Student: The target is a Cdc6 C-terminal domain-containing protein, with this sequence: MDAIKLKRYVIMELIEKKAGDMQNPKVAVPHSEIILNELRTLPIHSKLVLCACIRLFSKDSSAKVTPMNVFTEYKKLVAKYNVNWLSIGKVTEHIKELEMLGFLKCTYPRMGRHQIRYVLIPEPFEIPRYIEVLREDFGKV

The starting nanobody, numbered sequentially along its chain, is: QVQLVESGGGLVQAGGSLRLSCAASGFTSNPRYMYWYRQAPGKEREWVAAINKNGVRAEYADSVKGRFTISRDNAKNTVYLQMNSLKPEDTAVYYCYVYYDDDYWGQGTQVTVSA

Folding the sequences together gives this model.
Amino acid sequence: MDAIKLKRYVIMELIEKKAGDMQNPKVAVPHSEIILNELRTLPIHSKLVLCACIRLFSKDSSAKVTPMNVFTEYKKLVAKYNVNWLSIGKVTEHIKELEMLGFLKCTYPRMGRHQIRYVLIPEPFEIPRYIEVLREDFGKV
Amino acid sequence: QVQLVESGGGLVQAGGSLRLSCAASGFTSNPRYMYWYRQAPGKEREWVAAINKNGVRAEYADSVKGRFTISRDNAKNTVYLQMNSLKPEDTAVYYCYVYYDDDYWGQGTQVTVSA
């Protein structure tokens, strides 16, 4: 992830907070429009990884999502769209890129002697907007 | 199999109230997020409100904040939209929406607010 994309993400977070505090719709470009345009420009495999996360998180919220869960779901989507699948290592790189852009969040709780990595969607109410953009590439998500 | 059924729409005077319901069935587990959208004649469908599974977190479009309240009854797998201080601009077909393994939309319920 290059520094320009990270700076843009930070600026969009500040714009969203200001827009939420203000009643004037003319103050700034809405956060969702800026972030959705960024989503449109992502590589196809980043979009497929996000699709996998959305599908997993739309089910029962009691389940914890790991990168292996994401990889398993990603493989189903890649097969559906006739795209060659990437290794789990490459999928993990896409998870990190999506985290840097704010589409995903990783947490690292300790489970005994081990540190477990969990993946979540920090802005779950934006999911329908993400789906609309992803549908441009894949039809159904 | 999956069904979303909206109810509670109708004709109401400006300043009045309505309570919409959306009964969801056919899901293998409760959807994590449930949404209300609306579509006025000649306009695009717009998001109105959303609620998470346990009902603790809810979000609203700016145009309805303070007037509309979304709530959820997981025992009945039903989401509600309490609409107060209704305005003519709220006139629309209101849709329940869920993403689970696919997009699911209800058929909609008409809300008409007269001046």

Tutor: Every structure and binding outcome here is computed, and none is measured.

Student: What does Tyr97Gly do in the binder's CDR3?

Tutor: It gives a predicted loss against the parent, meaning the best design so far. Tyr97 rests against target Pro128, and aromatic rings pair well with proline. Glycine presumably gives up that support, though the candidate has no reliable pose to inspect.

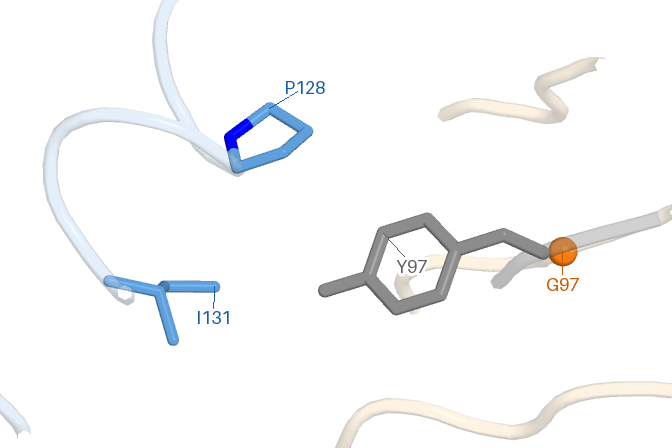
Tyr97Gly laid onto the parent's pose near target Pro128 and Ile131, with the old side chain gray, the new residue orange and target residues blue. In every panel, a dashed line is a polar contact in that particular model; the text goes by what most predictions agree on, which may be fewer bonds.

Student: And Arg57Leu, in CDR2?

Tutor: The prediction is essentially unchanged, so the parent stays. Arg57 lies against target Phe125. Leucine might offer a similar nonpolar surface, but the model cannot place this candidate with confidence.

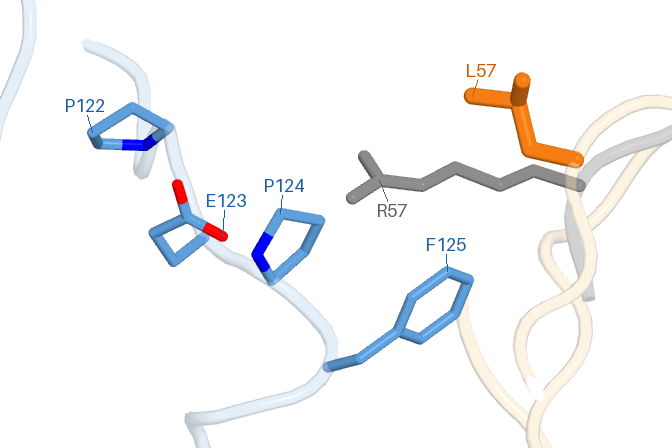
Arg57Leu beside target Pro122, Glu123, Pro124 and Phe125.

Student: How does Ala50Trp + Asp103Trp fare?

Tutor: The pair brings a predicted loss. Ala50, in CDR2, touches target Phe125, while Asp103, in CDR3, forms a salt bridge with target Arg135. Tryptophan could crowd the first site and cannot form that bridge at the second. The pose is uncertain, and neither mutation can be blamed individually.

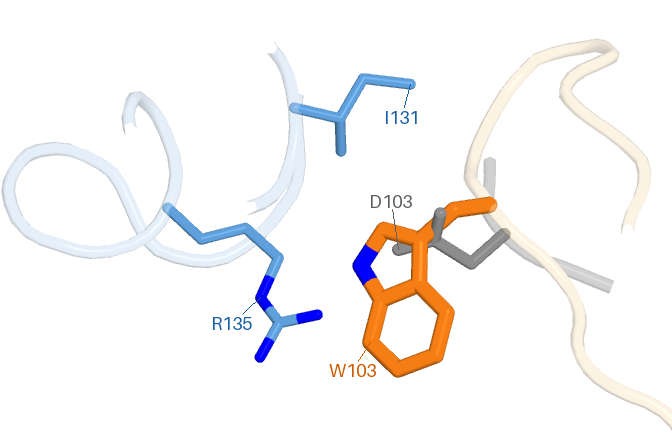
Asp103Trp near target Ile131 and Arg135.

Student: What about Tyr35Arg in CDR1?

Tutor: That is also a predicted loss. Tyr35 hydrogen-bonds to the backbone of target Pro124 and leans on target Phe125 and Pro128. No dependable pose emerges with arginine, but a flexible, charged chain seems a poor substitute for a ring on this nonpolar patch.

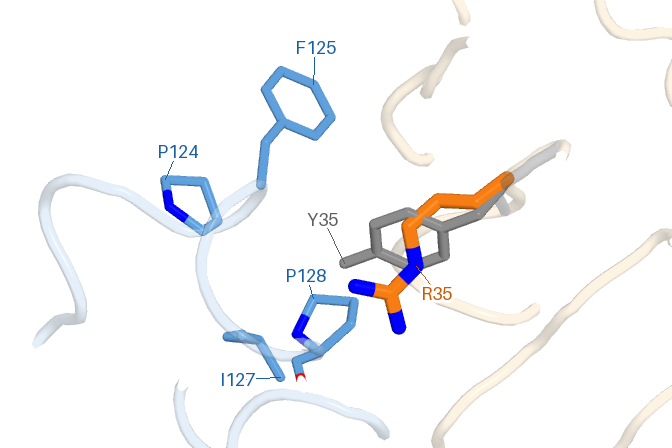
Tyr35Arg laid onto the parent's pose, with target Pro124, Phe125, Ile127 and Pro128.

Student: Suppose we take Arg32Glu + Tyr97Val.

Tutor: A predicted loss follows. Arg32, in CDR1, lies along target Phe57 and hydrogen-bonds to the backbone of target Phe57 and Ser61. Glutamate cannot donate such bonds, and valine lacks the ring that meets target Pro128. Either could matter, and the pose is too uncertain to help.

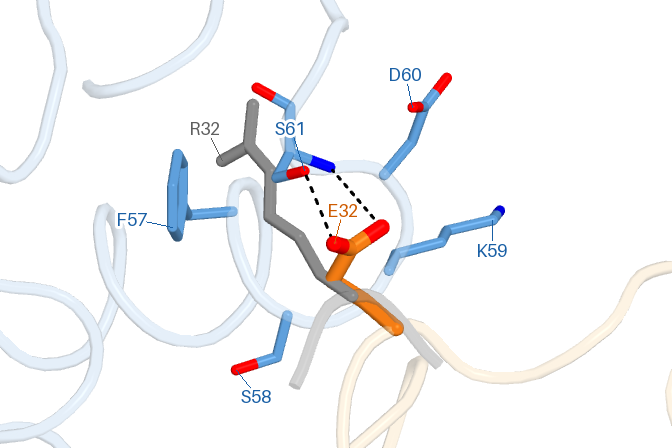
Arg32Glu beside the target stretch from Phe57 to Ser61.

Student: And Arg32Ser + Tyr97Ile at the same positions?

Tutor: Again we get a predicted loss, with no trustworthy pose. Serine is probably too short to reach the target backbone as arginine does, and isoleucine is nonpolar but has no flat face for target Pro128. Their effects remain entangled.

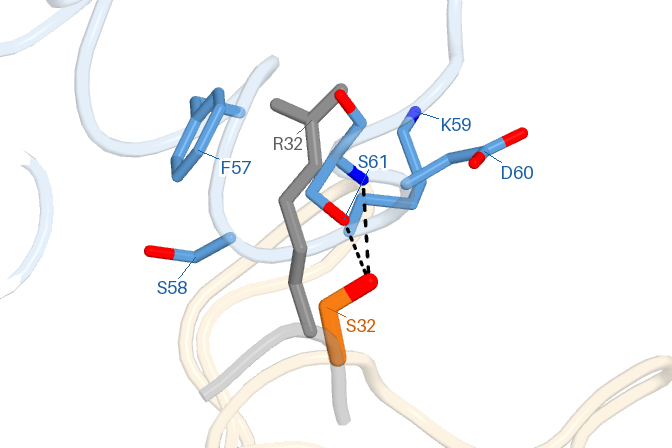
Arg32Ser with target Phe57, Ser58, Lys59, Asp60 and Ser61.

Student: What happens with Tyr100Lys in CDR3?

Tutor: It comes out as a predicted loss. Tyr100 lies against target Lys59, and a ring makes a good partner for a lysine's long chain. The candidate's placement is unresolved, but a second lysine would plausibly bring like charges together.

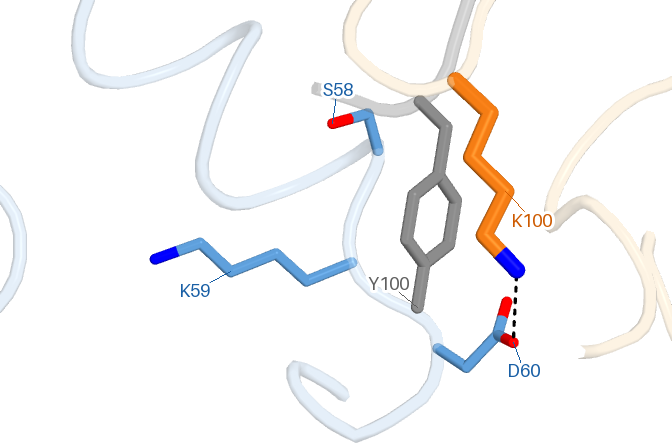
Tyr100Lys near target Ser58, Lys59 and Asp60.

Student: How about Lys53Glu in CDR2?

Tutor: This is a predicted gain, and the candidate becomes the parent. Lys53 forms a salt bridge with target Asp60, whereas Glu53 touches target Ser61. Binder Ser29 also exchanges its contact with target Asp60 for a hydrogen bond to the backbone of target Lys59.

Giving up a salt bridge may seem costly, but exposed ones often contribute little because water competes for both charges. The rearranged contacts along this target loop may simply fit better.

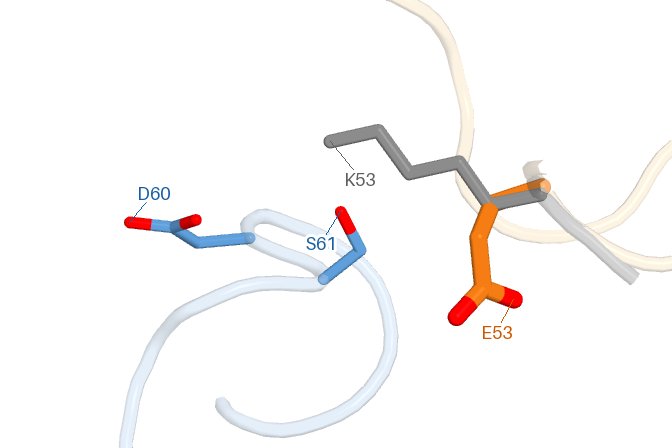
Lys53Glu beside target Asp60 and Ser61.

Student: With Glu53 in place, what does Tyr97Gly do?

Tutor: It produces a large predicted loss, and the pose is unreliable. This parent also sets Tyr97 against target Pro128, and Glu53 does not appear to compensate for removing the ring.

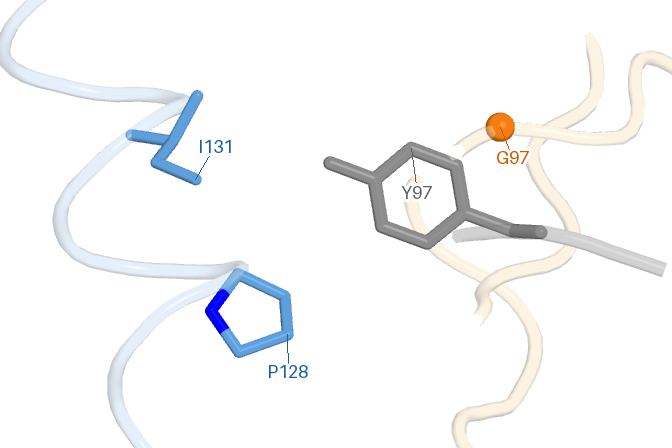
Tyr97Gly in the Glu53 background, near target Pro128 and Ile131.

Student: And Arg32Tyr?

Tutor: The result is a predicted loss. In this parent, Arg32 hydrogen-bonds to the backbone of target Phe57 and touches both that residue and target Ser61. Tyrosine cannot be placed with any certainty. Considering glutamate and serine too, I infer that the site favors a long, flexible hydrogen-bond donor, though only this candidate changes position 32 alone.

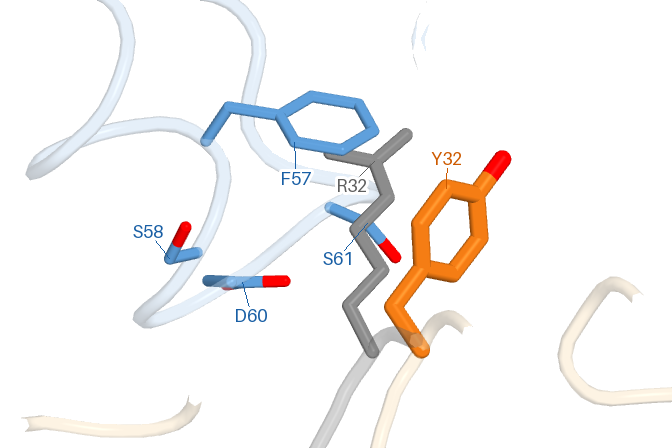
Arg32Tyr with target Phe57, Ser58, Asp60 and Ser61.

Student: What comes of Tyr33Phe + Tyr99Arg?

Tutor: Together they give a predicted loss. Phe33, in CDR1, keeps the tyrosine's contacts with target Phe57, Pro124 and Phe125. Tyr99, in CDR3, nestles among target Ile54, Arg55, Ser58, Ile131 and Val141. Arg99 retains the Ile131 contact and a hydrogen bond to the Val141 backbone, but loses the rest and brings its positive charge near target Arg55.

Binder Arg32 gains a hydrogen bond to the backbone of target Asp60. However, binder Ser29 and Asp101 lose their hydrogen bonds to target Lys59 and Arg55, and binder Asp102 stops nestling against target Lys140. The contacts point toward Arg99, though this pair alone cannot establish that.

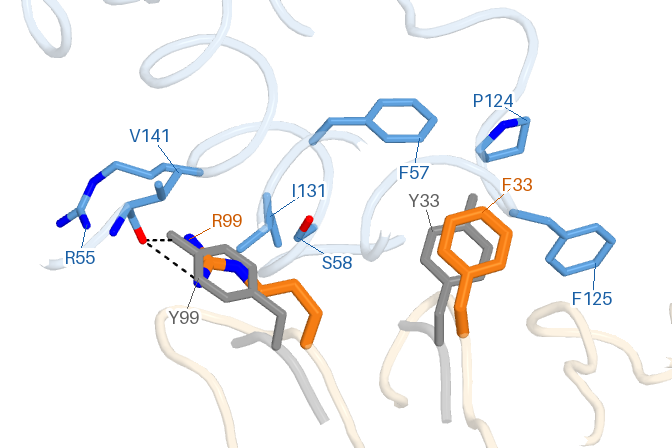
Tyr33Phe + Tyr99Arg among target Arg55, Phe57, Pro124, Phe125, Ile131 and Val141.

Student: What about Tyr97Ile alone?

Tutor: The predicted loss is large, and no convincing pose emerges. Isoleucine keeps a nonpolar side chain available for target Pro128, so hydrophobicity alone seems insufficient. Every replacement tried here lacks the ring, which suggests that its shape and reach matter.

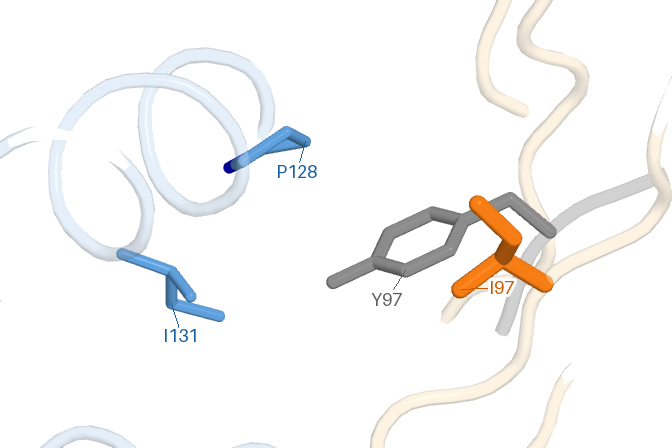
Tyr97Ile near target Pro128 and Ile131.

Student: And Tyr33Phe alone?

Tutor: It yields a predicted gain and joins Glu53 in the parent. The ring still meets target Phe57, Pro124 and Phe125, and now reaches target Ile127. Dropping the hydroxyl probably suits these nonpolar surroundings.

Binder Asp102 loses its snug contact with target Lys140 here too, so that contact seems dispensable. The result also implicates Tyr99Arg in the earlier pair's predicted loss.

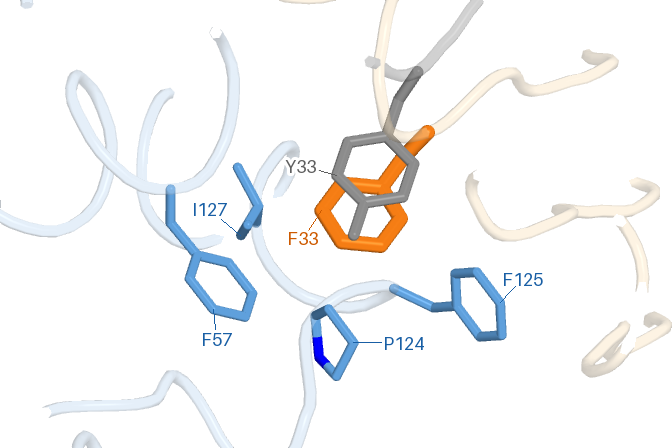
Tyr33Phe with target Phe57, Pro124, Phe125 and Ile127.

Student: What does Asn30Ile do in CDR1?

Tutor: The prediction holds about level, and the mutation is not kept. Both side chains only graze target Lys59, so the added hydrophobic surface probably has little to work with. Binder Asp102 settles against target Lys140 again, without evident benefit.

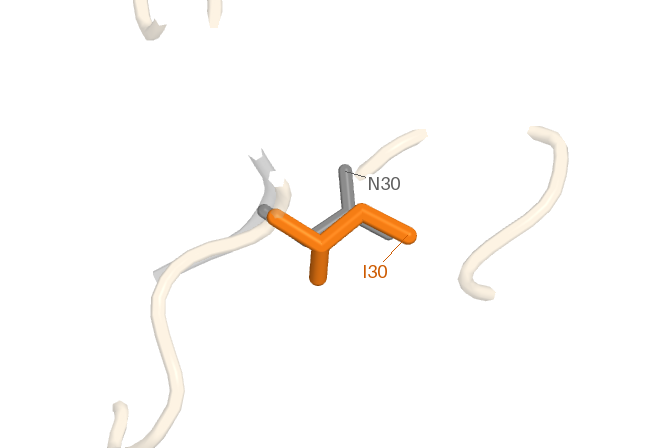
Asn30Ile, with no target residue close enough to be drawn.

Student: How does Phe33Tyr + Glu53Asp compare?

Tutor: It shows a large predicted loss. Restoring the hydroxyl costs the contact with target Ile127. Asp53 touches target Ser61 just as Glu53 does, and binder Asp102 regains its close contact with target Lys140.

The return to tyrosine undoes an earlier predicted gain, which likely explains part of the drop. The shorter aspartate may add to it, but it is not isolated, and the contacts do not explain the full size. We cannot assume any acid will do at position 53.

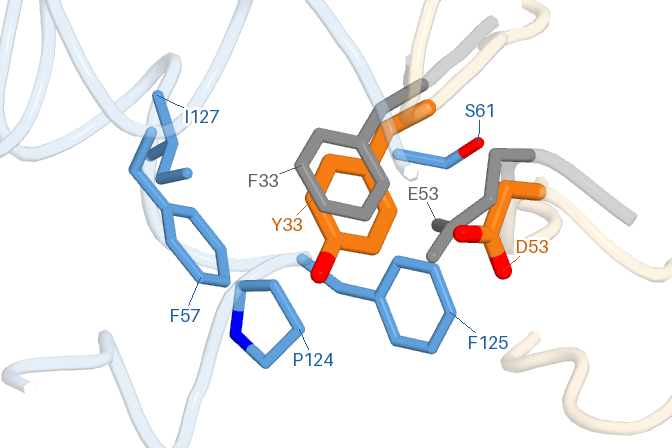
Phe33Tyr + Glu53Asp with target Phe57, Ser61, Pro124, Phe125 and Ile127.

Student: And Ala58Thr + Asp103Ser?

Tutor: That pair gives a predicted gain, and both mutations are carried forward. Position 58, in CDR2, only skims target Phe125 before and after. Ser103 gives up the salt bridge with target Arg135 and just brushes that residue and target Ile131.

Meanwhile, binder Tyr99 fits more closely against target Ile127 and Val141. Binder Asp102 lies against target Lys140 and forms salt bridges with it and target Arg135. CDR3 may be settling better, with Asp102 covering the charge pairing, but neither mutation can take the credit alone.

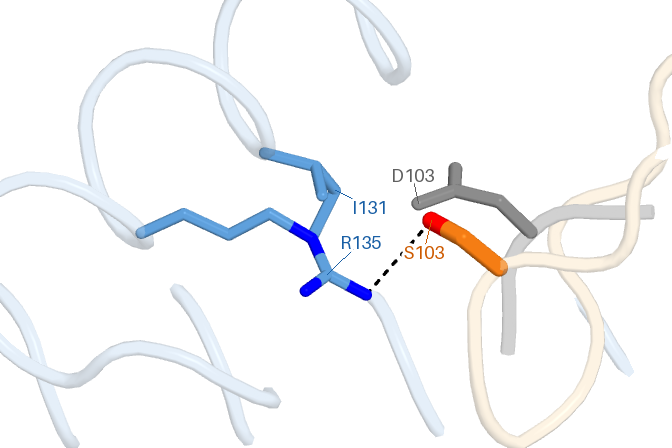
Asp103Ser near target Ile131 and Arg135.

Student: Which design is best overall?

Tutor: The one carrying Tyr33Phe + Lys53Glu + Ala58Thr + Asp103Ser. It shows a large predicted gain over the start, and its interface is modelled with confidence.

Its sequence is: QVQLVESGGGLVQAGGSLRLSCAASGFTSNPRFMYWYRQAPGKEREWVAAINENGVRTEYADSVKGRFTISRDNAKNTVYLQMNSLKPEDTAVYYCYVYYDDSYWGQGTQVTVSA

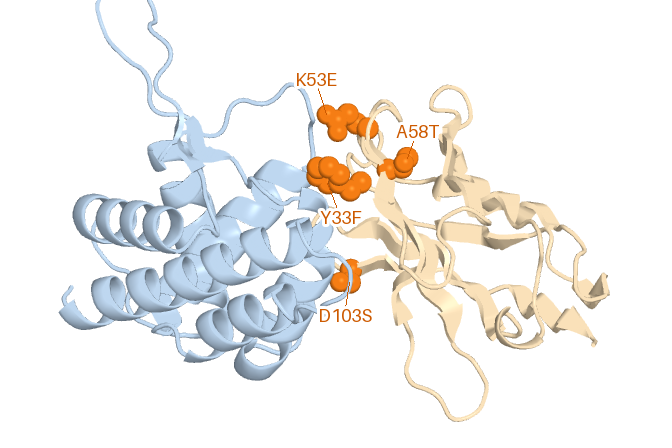
The whole final complex, with the target pale blue, the binder pale orange and side chains that differ from the start as orange spheres.

Student: So what does this target want from a binder?

Tutor: The predictions favor aromatic rings over its nonpolar helical surface. On the binder, that means Phe33 against target Phe57, Pro124, Phe125 and Ile127, Tyr35 bonding to the target Pro124 backbone, and Tyr97 against target Pro128. Tyr99 fills the site around target Ile54, Arg55, Ile131 and Val141, while Tyr100 lies against target Lys59.

Around those rings, they favor binder Arg32 reaching the target Phe57 backbone, Glu53 beside target Ser61, and an acid, here Asp102, facing target Arg135 and Lys140. Binder positions 30 and 57 seem more tolerant, on one substitution each.

They disfavor removing the ring at binder position 97, restoring the hydroxyl at 33, replacing Arg32, or putting positive charges at 35, 99 or 100. Paired tryptophans at 50 and 103 also fare poorly. A salt bridge need not be preserved for its own sake, since the candidates that give up those of binder Lys53 and Asp103Ser's original aspartate both bring predicted gains.